The target was an endolysin, a type of enzyme that bacteriophages use to break down the bacterial cell wall.

Target sequence (possibly a single domain of the protein): MRTNNIDAIKEHEGLRLVAYLDSVGVWTIGYGDTGPDVVKGLTITKEEAEKRLRKRLVEFEGYVNTYVKVPLKQHQFDALVSLVYNIGPANFKTSTLLKKLNAGDYIGAADQFLVWDKGRVDGKLVVIKGLANRRAKERKQFLGE

Starting minibinder sequence, 63 residues: QGDFPEADFKEKDPEEQIEMLKVFGEDRGLSKEVIKKFAKRMKKLKSDEEKLKVLRELLKVKP

Computed backbone of the complex, before any changes:
Amino acid sequence: MRTNNIDAIKEHEGLRLVAYLDSVGVWTIGYGDTGPDVVKGLTITKEEAEKRLRKRLVEFEGYVNTYVKVPLKQHQFDALVSLVYNIGPANFKTSTLLKKLNAGDYIGAADQFLVWDKGRVDGKLVVIKGLANRRAKERKQFLGE
Amino acid sequence: QGDFPEADFKEKDPEEQIEMLKVFGEDRGLSKEVIKKFAKRMKKLKSDEEKLKVLRELLKVKP
Repeated sequence: MRTNNIDAIKEHEGLRLVAYLDSVGVWTIGYGDTGPDVVKGLTITKEEAEKRLRKRLVEFEGYVNTYVKVPLKQHQFDALVSLVYNIGPANFKTSTLLKKLNAGDYIGAADQFLVWDKGRVDGKLVVIKGLANRRAKERKQFLGE
Repeated sequence: QGDFPEADFKEKDPEEQIEMLKVFGEDRGLSKEVIKKFAKRMKKLKSDEEKLKVLRELLKVKP
């Protein structure tokens, strides 16, 4: 299955044309892209940022296609790709969300989007408003609302 | 980033907790020997808080 609408992911990630260090010290550029070529001083165009995103999404589509064992509608698939792009494949693979989804509990899986709303600020685990808002939008997308 | 949901870890049975540790170790590119050592340490623990400390320690190991 392939992502149909990436506009939500672009909005969630935001756009940076000059490489920057994320909160855990990883060089990042474009719509949240990383990799060995992303180093201090790298600058890309908006067109290259979109190309990088579309290429990277192939990997994350692969994770969803591999780990989800139940039927998905297009909007459910797109919501899952958006989540996995943000939380990473290890978190998704071991998530209660995936366990419930593969048991056929689509509503329980939808509610599990909401648990991925925290980050560390000064060593303290706190709700990040931007993540909570994103999870709520992704849950609505998964539900077709 | 940061912390995976600790509540999600605590909802797992002990075998699932060990599997989660192995998946995270593999994702970081750690050797099978390092992952096995951390898994053995976690198997000896009873409290979820001590298990979480072991998992966080694994997440700090450089590949």

The target site was mostly helical, with strands and loops contributing residues such as R120 and W116, respectively, and it mixed hydrophobic, polar and charged side chains. All structures and binding outcomes were computational predictions, with no experimental measurement behind them. A script chose the mutations, and each trial was built on and compared with the best design so far.

## Trial 1: A7P

Binder loop residue A7 was replaced by proline. It had no assignable contacts, because the starting design could not be placed reliably on the target. The mutation was predicted to be neutral and was not kept. The binding mode remained uncertain, so stiffening the loop here was apparently insufficient by itself.

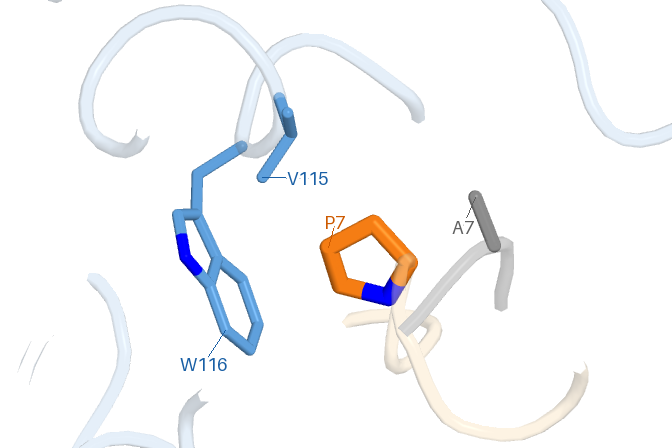
A7P near target V115 and W116, with the old binder overlaid on the new pose (old side chain gray, new orange, target residues blue). Each close-up shows one of several predicted models, with close polar atoms joined by dashes; the description keeps to bonds found in a majority of the models.

## Trial 2: Q1N, P5M, K12T, E16L

Q1N, P5M and K12T altered the binder's N-terminal loop, and E16L altered helix 1; none of the old residues had defined contacts. Predicted affinity was lower, and the starting design was retained. With no dependable pose for either design, contacts could not explain the difference.

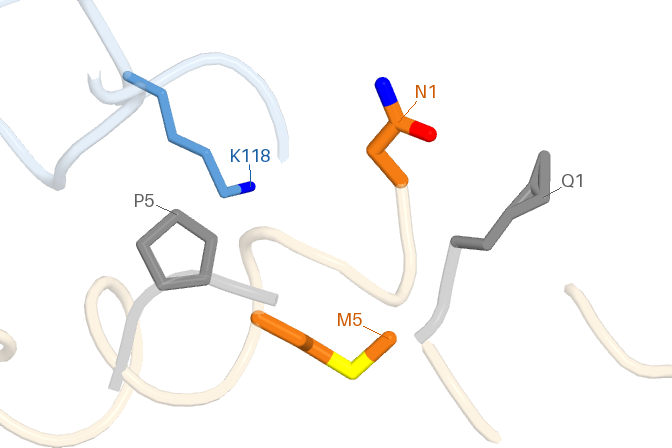
Q1N and P5M with target K118, the old binder superimposed on the new pose.

## Trial 3: E6D

Binder loop residue E6, likewise without known contacts, was shortened to aspartate. This was predicted to be beneficial, and E6D was carried forward. A defined pose emerged, although D6 only grazed target L125. So marginal a contact hardly explained the gain, which may instead have reflected a change in the loop's preferred shape.

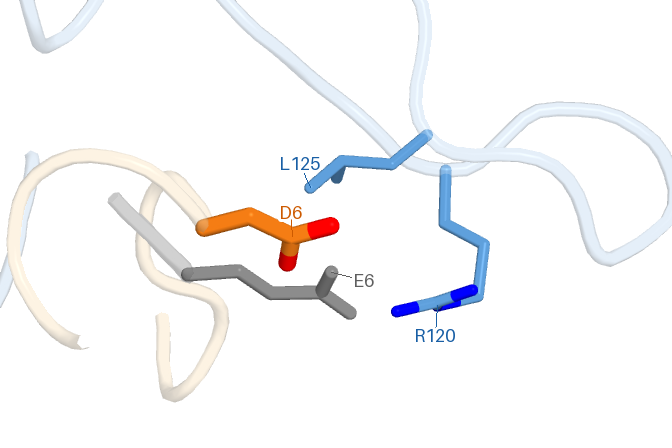
E6D with target R120 and L125.

## Trial 4: D3E, M20F, F24M

Binder D3, in the loop, had formed a salt bridge with target R120 and rested against L125. In helix 1, M20 had contacted target T94, and F24 had covered target A90, N91 and T94. Together, D3E, M20F and F24M were expected to hurt severely and were discarded. The model no longer settled on a pose. Reshaping these side chains may have spoiled the fit, but their effects could not be separated.

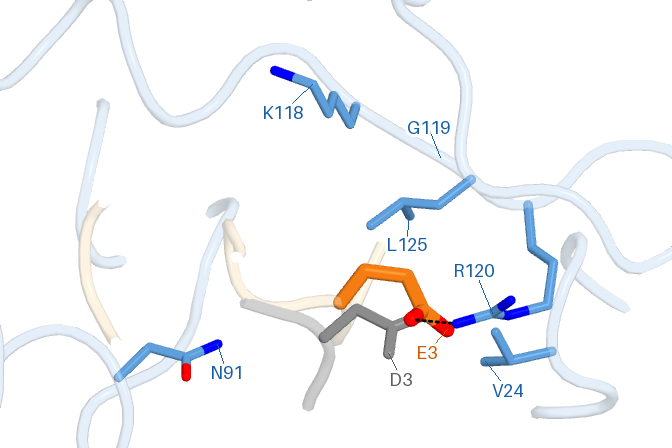
D3E among target V24, N91, K118, G119, R120 and L125.

## Trial 5: D8S, F24M

D8S replaced a binder loop aspartate that hydrogen-bonded to target T96, including its backbone, while F24M removed the ring lying on target A90, N91 and T94. Predicted affinity was much lower, and neither was kept. The pose became uncertain. Serine may have been too short to preserve the hydrogen bonds, or flexible methionine a poor substitute for a flat ring.

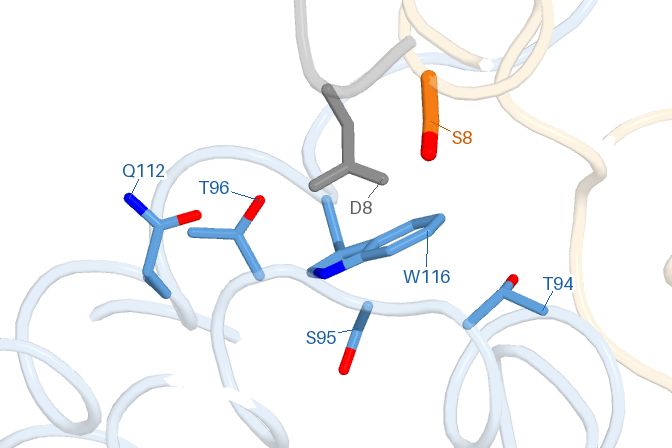
D8S with target T94, S95, T96, Q112 and W116.

## Trial 6: D27F

Binder D27, in helix 1, had touched only target A90 and was changed to phenylalanine. The mutation was expected to help and joined the best design so far. F27 packed against target Y63, P89 and A90, although binder D3 lost contact with target L125. An aromatic ring probably suited this largely nonpolar patch better than a carboxylate, which is costly to shield from water.

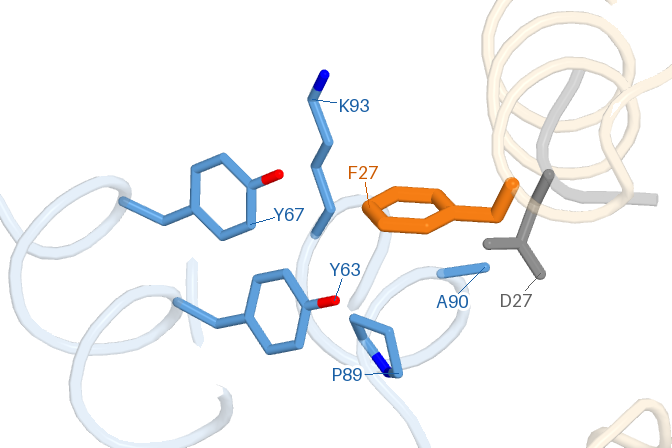
D27F with target Y63, Y67, P89, A90 and K93.

## Trial 7: D6A, E16N, M20K

Binder D6 had brushed target R120 and L125, E16 had formed a salt bridge with target K99, and M20 had leaned on target T94. The combination of D6A, E16N and M20K was predicted to be strongly deleterious and was dropped. No reliable pose remained. Removing two acids and adding a lysine made the binder more positive, plausibly a disadvantage near the target's basic residues.

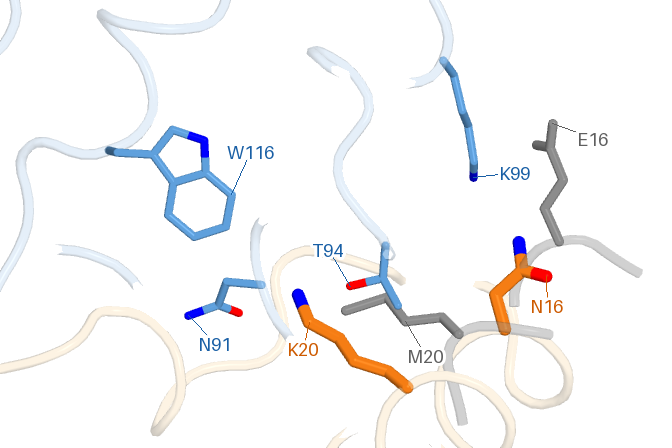
M20K and E16N with target N91, T94, K99 and W116.

## Trial 8: F27E

Glutamate replaced binder F27, whose ring had covered target Y63, P89 and A90. Predicted affinity was far lower, so phenylalanine stayed. E27 reached only target A90, and a new contact between binder P5 and target V115 did not compensate. Both acids tested at this position thus fared worse than phenylalanine, supporting a preference for a large nonpolar side chain.

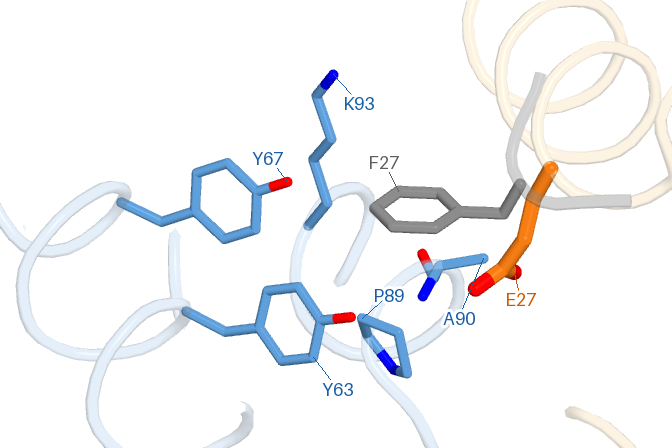
F27E with target Y63, Y67, P89, A90 and K93.

## Trial 9: D6P, E16Q

D6P replaced the binder residue at the edge of target R120 and L125, and E16Q neutralized the partner of target K99. The pair was expected to hurt and was not retained.

The pose shifted, with P6 lying against target N91 and W116 and Q16 just reaching target T94. Binder P5 and K12 gained hydrogen bonds to target R120 and T94, respectively, and binder E19 paired with target K93. However, binder F4 and P5 left target W116, and D8 lost its hydrogen bond to target T96. These losses, with that of the K99 salt bridge, probably outweighed the gains.

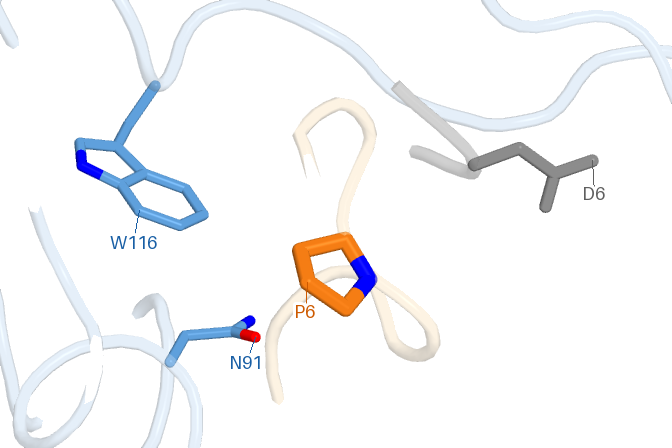
D6P with target N91 and W116, the old binder overlaid on the new pose.

## Trial 10: P5K, R56H

Binder P5 had packed against target W116, while R56, in helix 3, had sat near the similarly charged target R120. P5K with R56H was predicted to be highly deleterious, and both were set aside. The binder could no longer be placed with confidence. Any relief of repulsion may have been outweighed by putting a charged lysine at a hydrophobic contact, although neither mutation was tested alone.

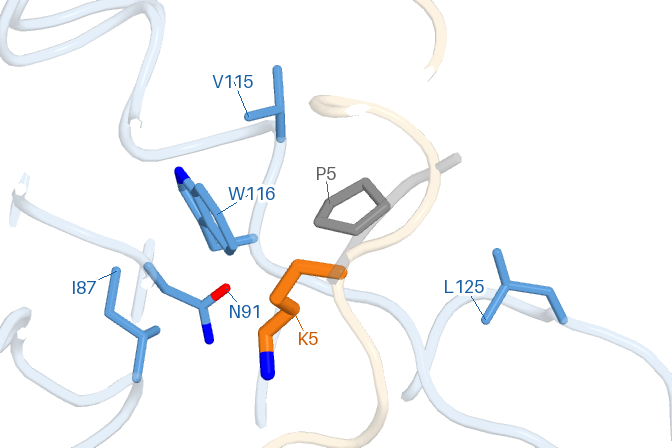
P5K with target I87, N91, V115, W116 and L125.

## Trial 11: D8L, F24H

D8L removed the binder carboxylate that hydrogen-bonded to target T96, and F24H placed a more polar ring where phenylalanine had met target A90 and N91. Predicted affinity was markedly lower, and the best design so far was unchanged. The variant lacked a well-defined pose. Leucine's side chain cannot hydrogen-bond, which offered one explanation, but the histidine's contribution was unresolved.

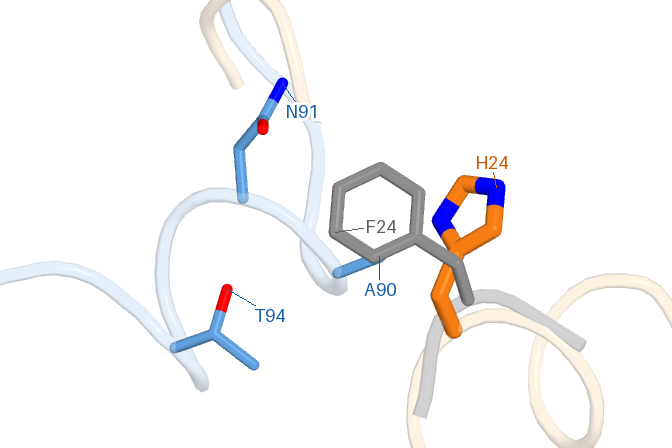
F24H with target A90, N91 and T94, the variant superimposed on the earlier design's pose.

## Trial 12: D3Y, M20A, F24H, V34T

Binder D3 had made a backbone hydrogen bond to target N91 and a salt bridge with target R120. M20 had contacted target T94, F24 had contacted target A90 and N91, and V34, in helix 2, had no consistent partner. D3Y, M20A, F24H and V34T together were predicted to be beneficial, and all were carried forward.

Y3 only skimmed target K118, A20 still met target T94, and T34 made no lasting contact. H24 preserved the ring's packing and added a hydrogen bond to target N91. That bond may have contributed, but no mutation could be credited individually, and F24H had also been part of the unfavorable pair in trial 11.

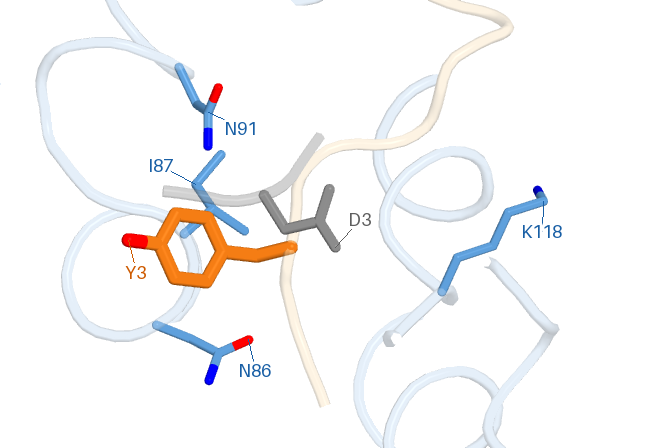
D3Y with target N86, I87, N91 and K118, the old binder overlaid on the new pose.

## Trial 13: D8L

D8L was tested alone, replacing a binder aspartate that hydrogen-bonded to target T96, backbone included, and touched target W116. It was expected to hurt substantially and was rejected. L8 packed against target V115 and W116, and binder F27 reached target Y67. However, the aspartate's hydrogen bonds vanished, as did contacts of binder E11, K12 and H24 with target T96, T94 and N91, respectively. In this version of the loop, D8 apparently anchored a wider network.

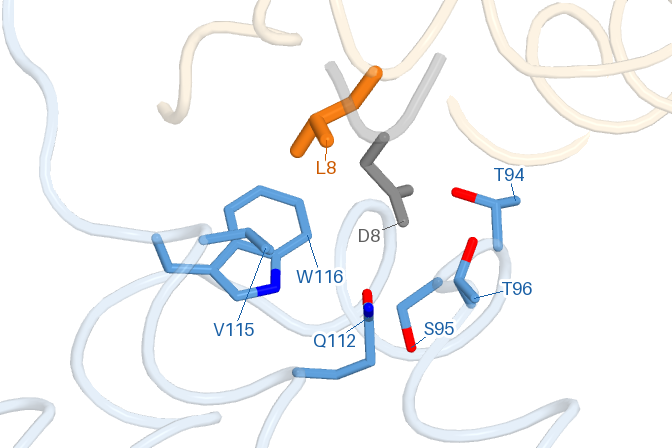
D8L with target T94, S95, T96, Q112, V115 and W116.

## Trial 14: A7P, D8L, R56E

Binder A7 had no persistent contact, D8 still engaged target T96 and W116, and R56 pressed against the positively charged target R120. With A7P, D8L and R56E combined, predicted affinity was higher, and all three were kept.

In a shifted pose, P7 packed on target V115 and W116, L8 rested on target T96, and E56 formed a salt bridge with target R120. Binder F4 and D6 gained contacts with target N86 and W116, respectively, while E11 lost its hydrogen bond to target T96 and K12 its packing on target T94. Because D8L alone had been predicted to hurt, its partners evidently changed the balance, perhaps by reseating the loop, turning repulsion into attraction, or both.

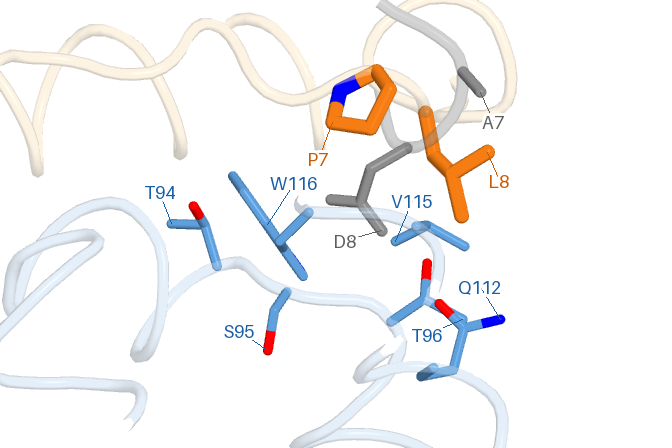
D8L and A7P with target T94, S95, T96, Q112, V115 and W116.

## Trial 15: K22R

Binder K22, a helix 1 residue with no regular target contact, became arginine. The exchange was predicted to be neutral and was not adopted. R22 also found no steady partner, so a charge-preserving change here probably left the interface undisturbed.

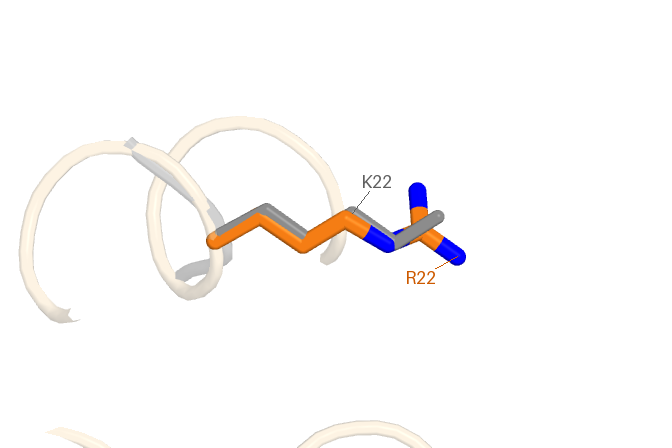
K22R, with no target residue near enough to be drawn.

## Trial 16: P5A, K12R, E16Q

Binder P5 had lain against target L125, K12 had hydrogen-bonded to the backbone of target T94, and E16 had paired with target K99. P5A, K12R and E16Q were together predicted to be strongly deleterious and were discarded. R12 kept the hydrogen bond and added packing on target T94, but A5 and Q16 made only glancing contacts with target N91 and K99, respectively. Binder F4 also left target W116. Lost hydrophobic packing and the missing salt bridge were both plausible causes.

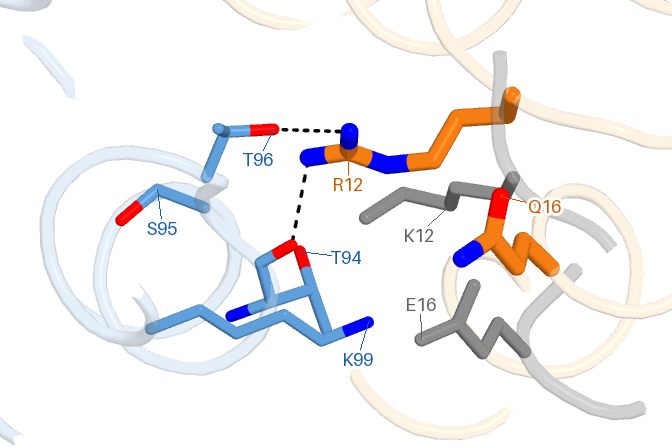
K12R and E16Q with target T94, S95, T96 and K99.

## Trial 17: Y3N, L8F

In the binder loop, Y3N replaced a residue lightly touching target V24 and N91, and L8F enlarged one seated on target T96. Predicted affinity was much lower, so Y3 and L8 remained. Neither new side chain held a stable contact, and binder D6 lost its packing on target W116. The larger ring may have fitted poorly beside target T96, though Y3N could also have unsettled the loop.

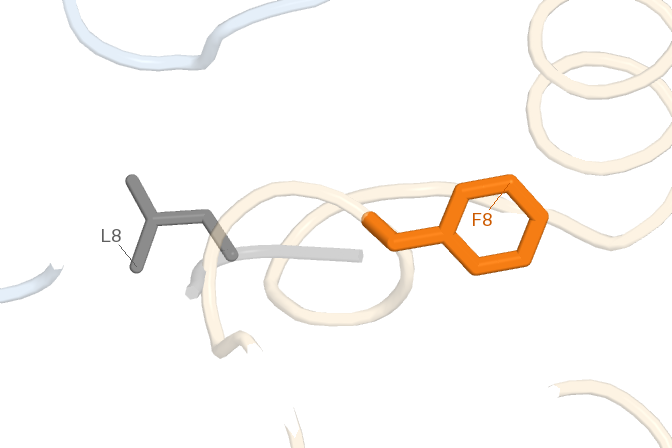
L8F, with the old binder overlaid on the new pose and no target residue within drawing range.

## Trial 18: P5I, D13T

P5I changed the binder loop residue contacting target L125, and D13T changed one with no consistent target contact. The pair was expected to help, and both were kept. I5 maintained the packing on target L125, T13 remained without a partner, and binder L8 additionally reached target V115. Branched, hydrophobic isoleucine may have fitted the target leucine better, but an indirect effect of D13T was equally possible.

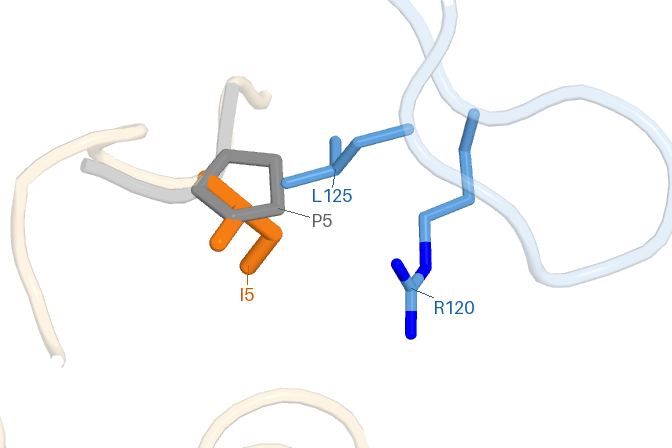
P5I with target R120 and L125.

## Final design and target preferences

The design from trial 18 was the best overall, with a confidently modelled interface and much higher predicted affinity than the start. It carried D3Y, P5I, E6D, A7P, D8L, D13T, M20A, F24H, D27F, V34T and R56E.

Final sequence: QGYFIDPLFKEKTPEEQIEALKVHGEFRGLSKETIKKFAKRMKKLKSDEEKLKVLEELLKVKP

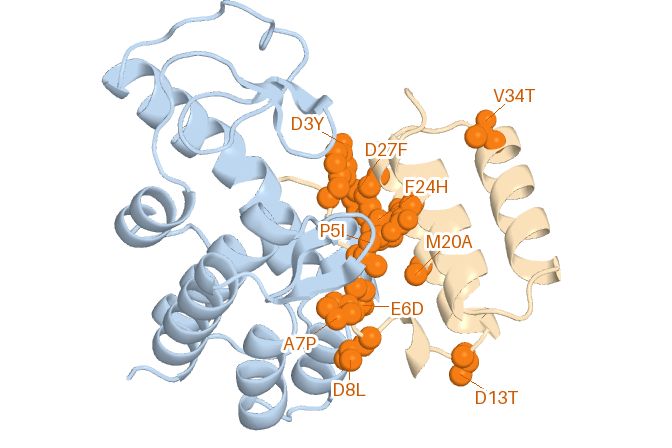
The final complex, with the target in pale blue, the binder in pale orange and side chains differing from the start as orange spheres.

The predictions favored a largely hydrophobic binder loop around target W116. Binder F4, never itself mutated, packed against target N86, I87, W116 and L131, and made a backbone hydrogen bond to target N91. Binder I5 covered target L125, D6 touched target W116, P7 met target V115, W116 and K118, and L8 met target T96 and V115. Binder K12 added a hydrogen bond to the backbone of target T94.

Along helix 1, the best-supported preference was a large nonpolar ring at binder position 27, facing target Y63, Y67, P89 and A90. Compact A20 and V23 lay against target T94, while H24 combined packing on target A90 with a hydrogen bond to target N91. Acidic side chains at binder positions 16 and 56 complemented target K99 and R120, although neither was tested in isolation.

The predictions argued most clearly against an acid at binder position 27, and against leucine at position 8 without accompanying changes such as A7P and R56E. Less conclusively, since the mutations came in groups, they disfavored removing the charge of binder E16, placing lysine or alanine at position 5, phenylalanine or lysine at position 20, or methionine at position 24.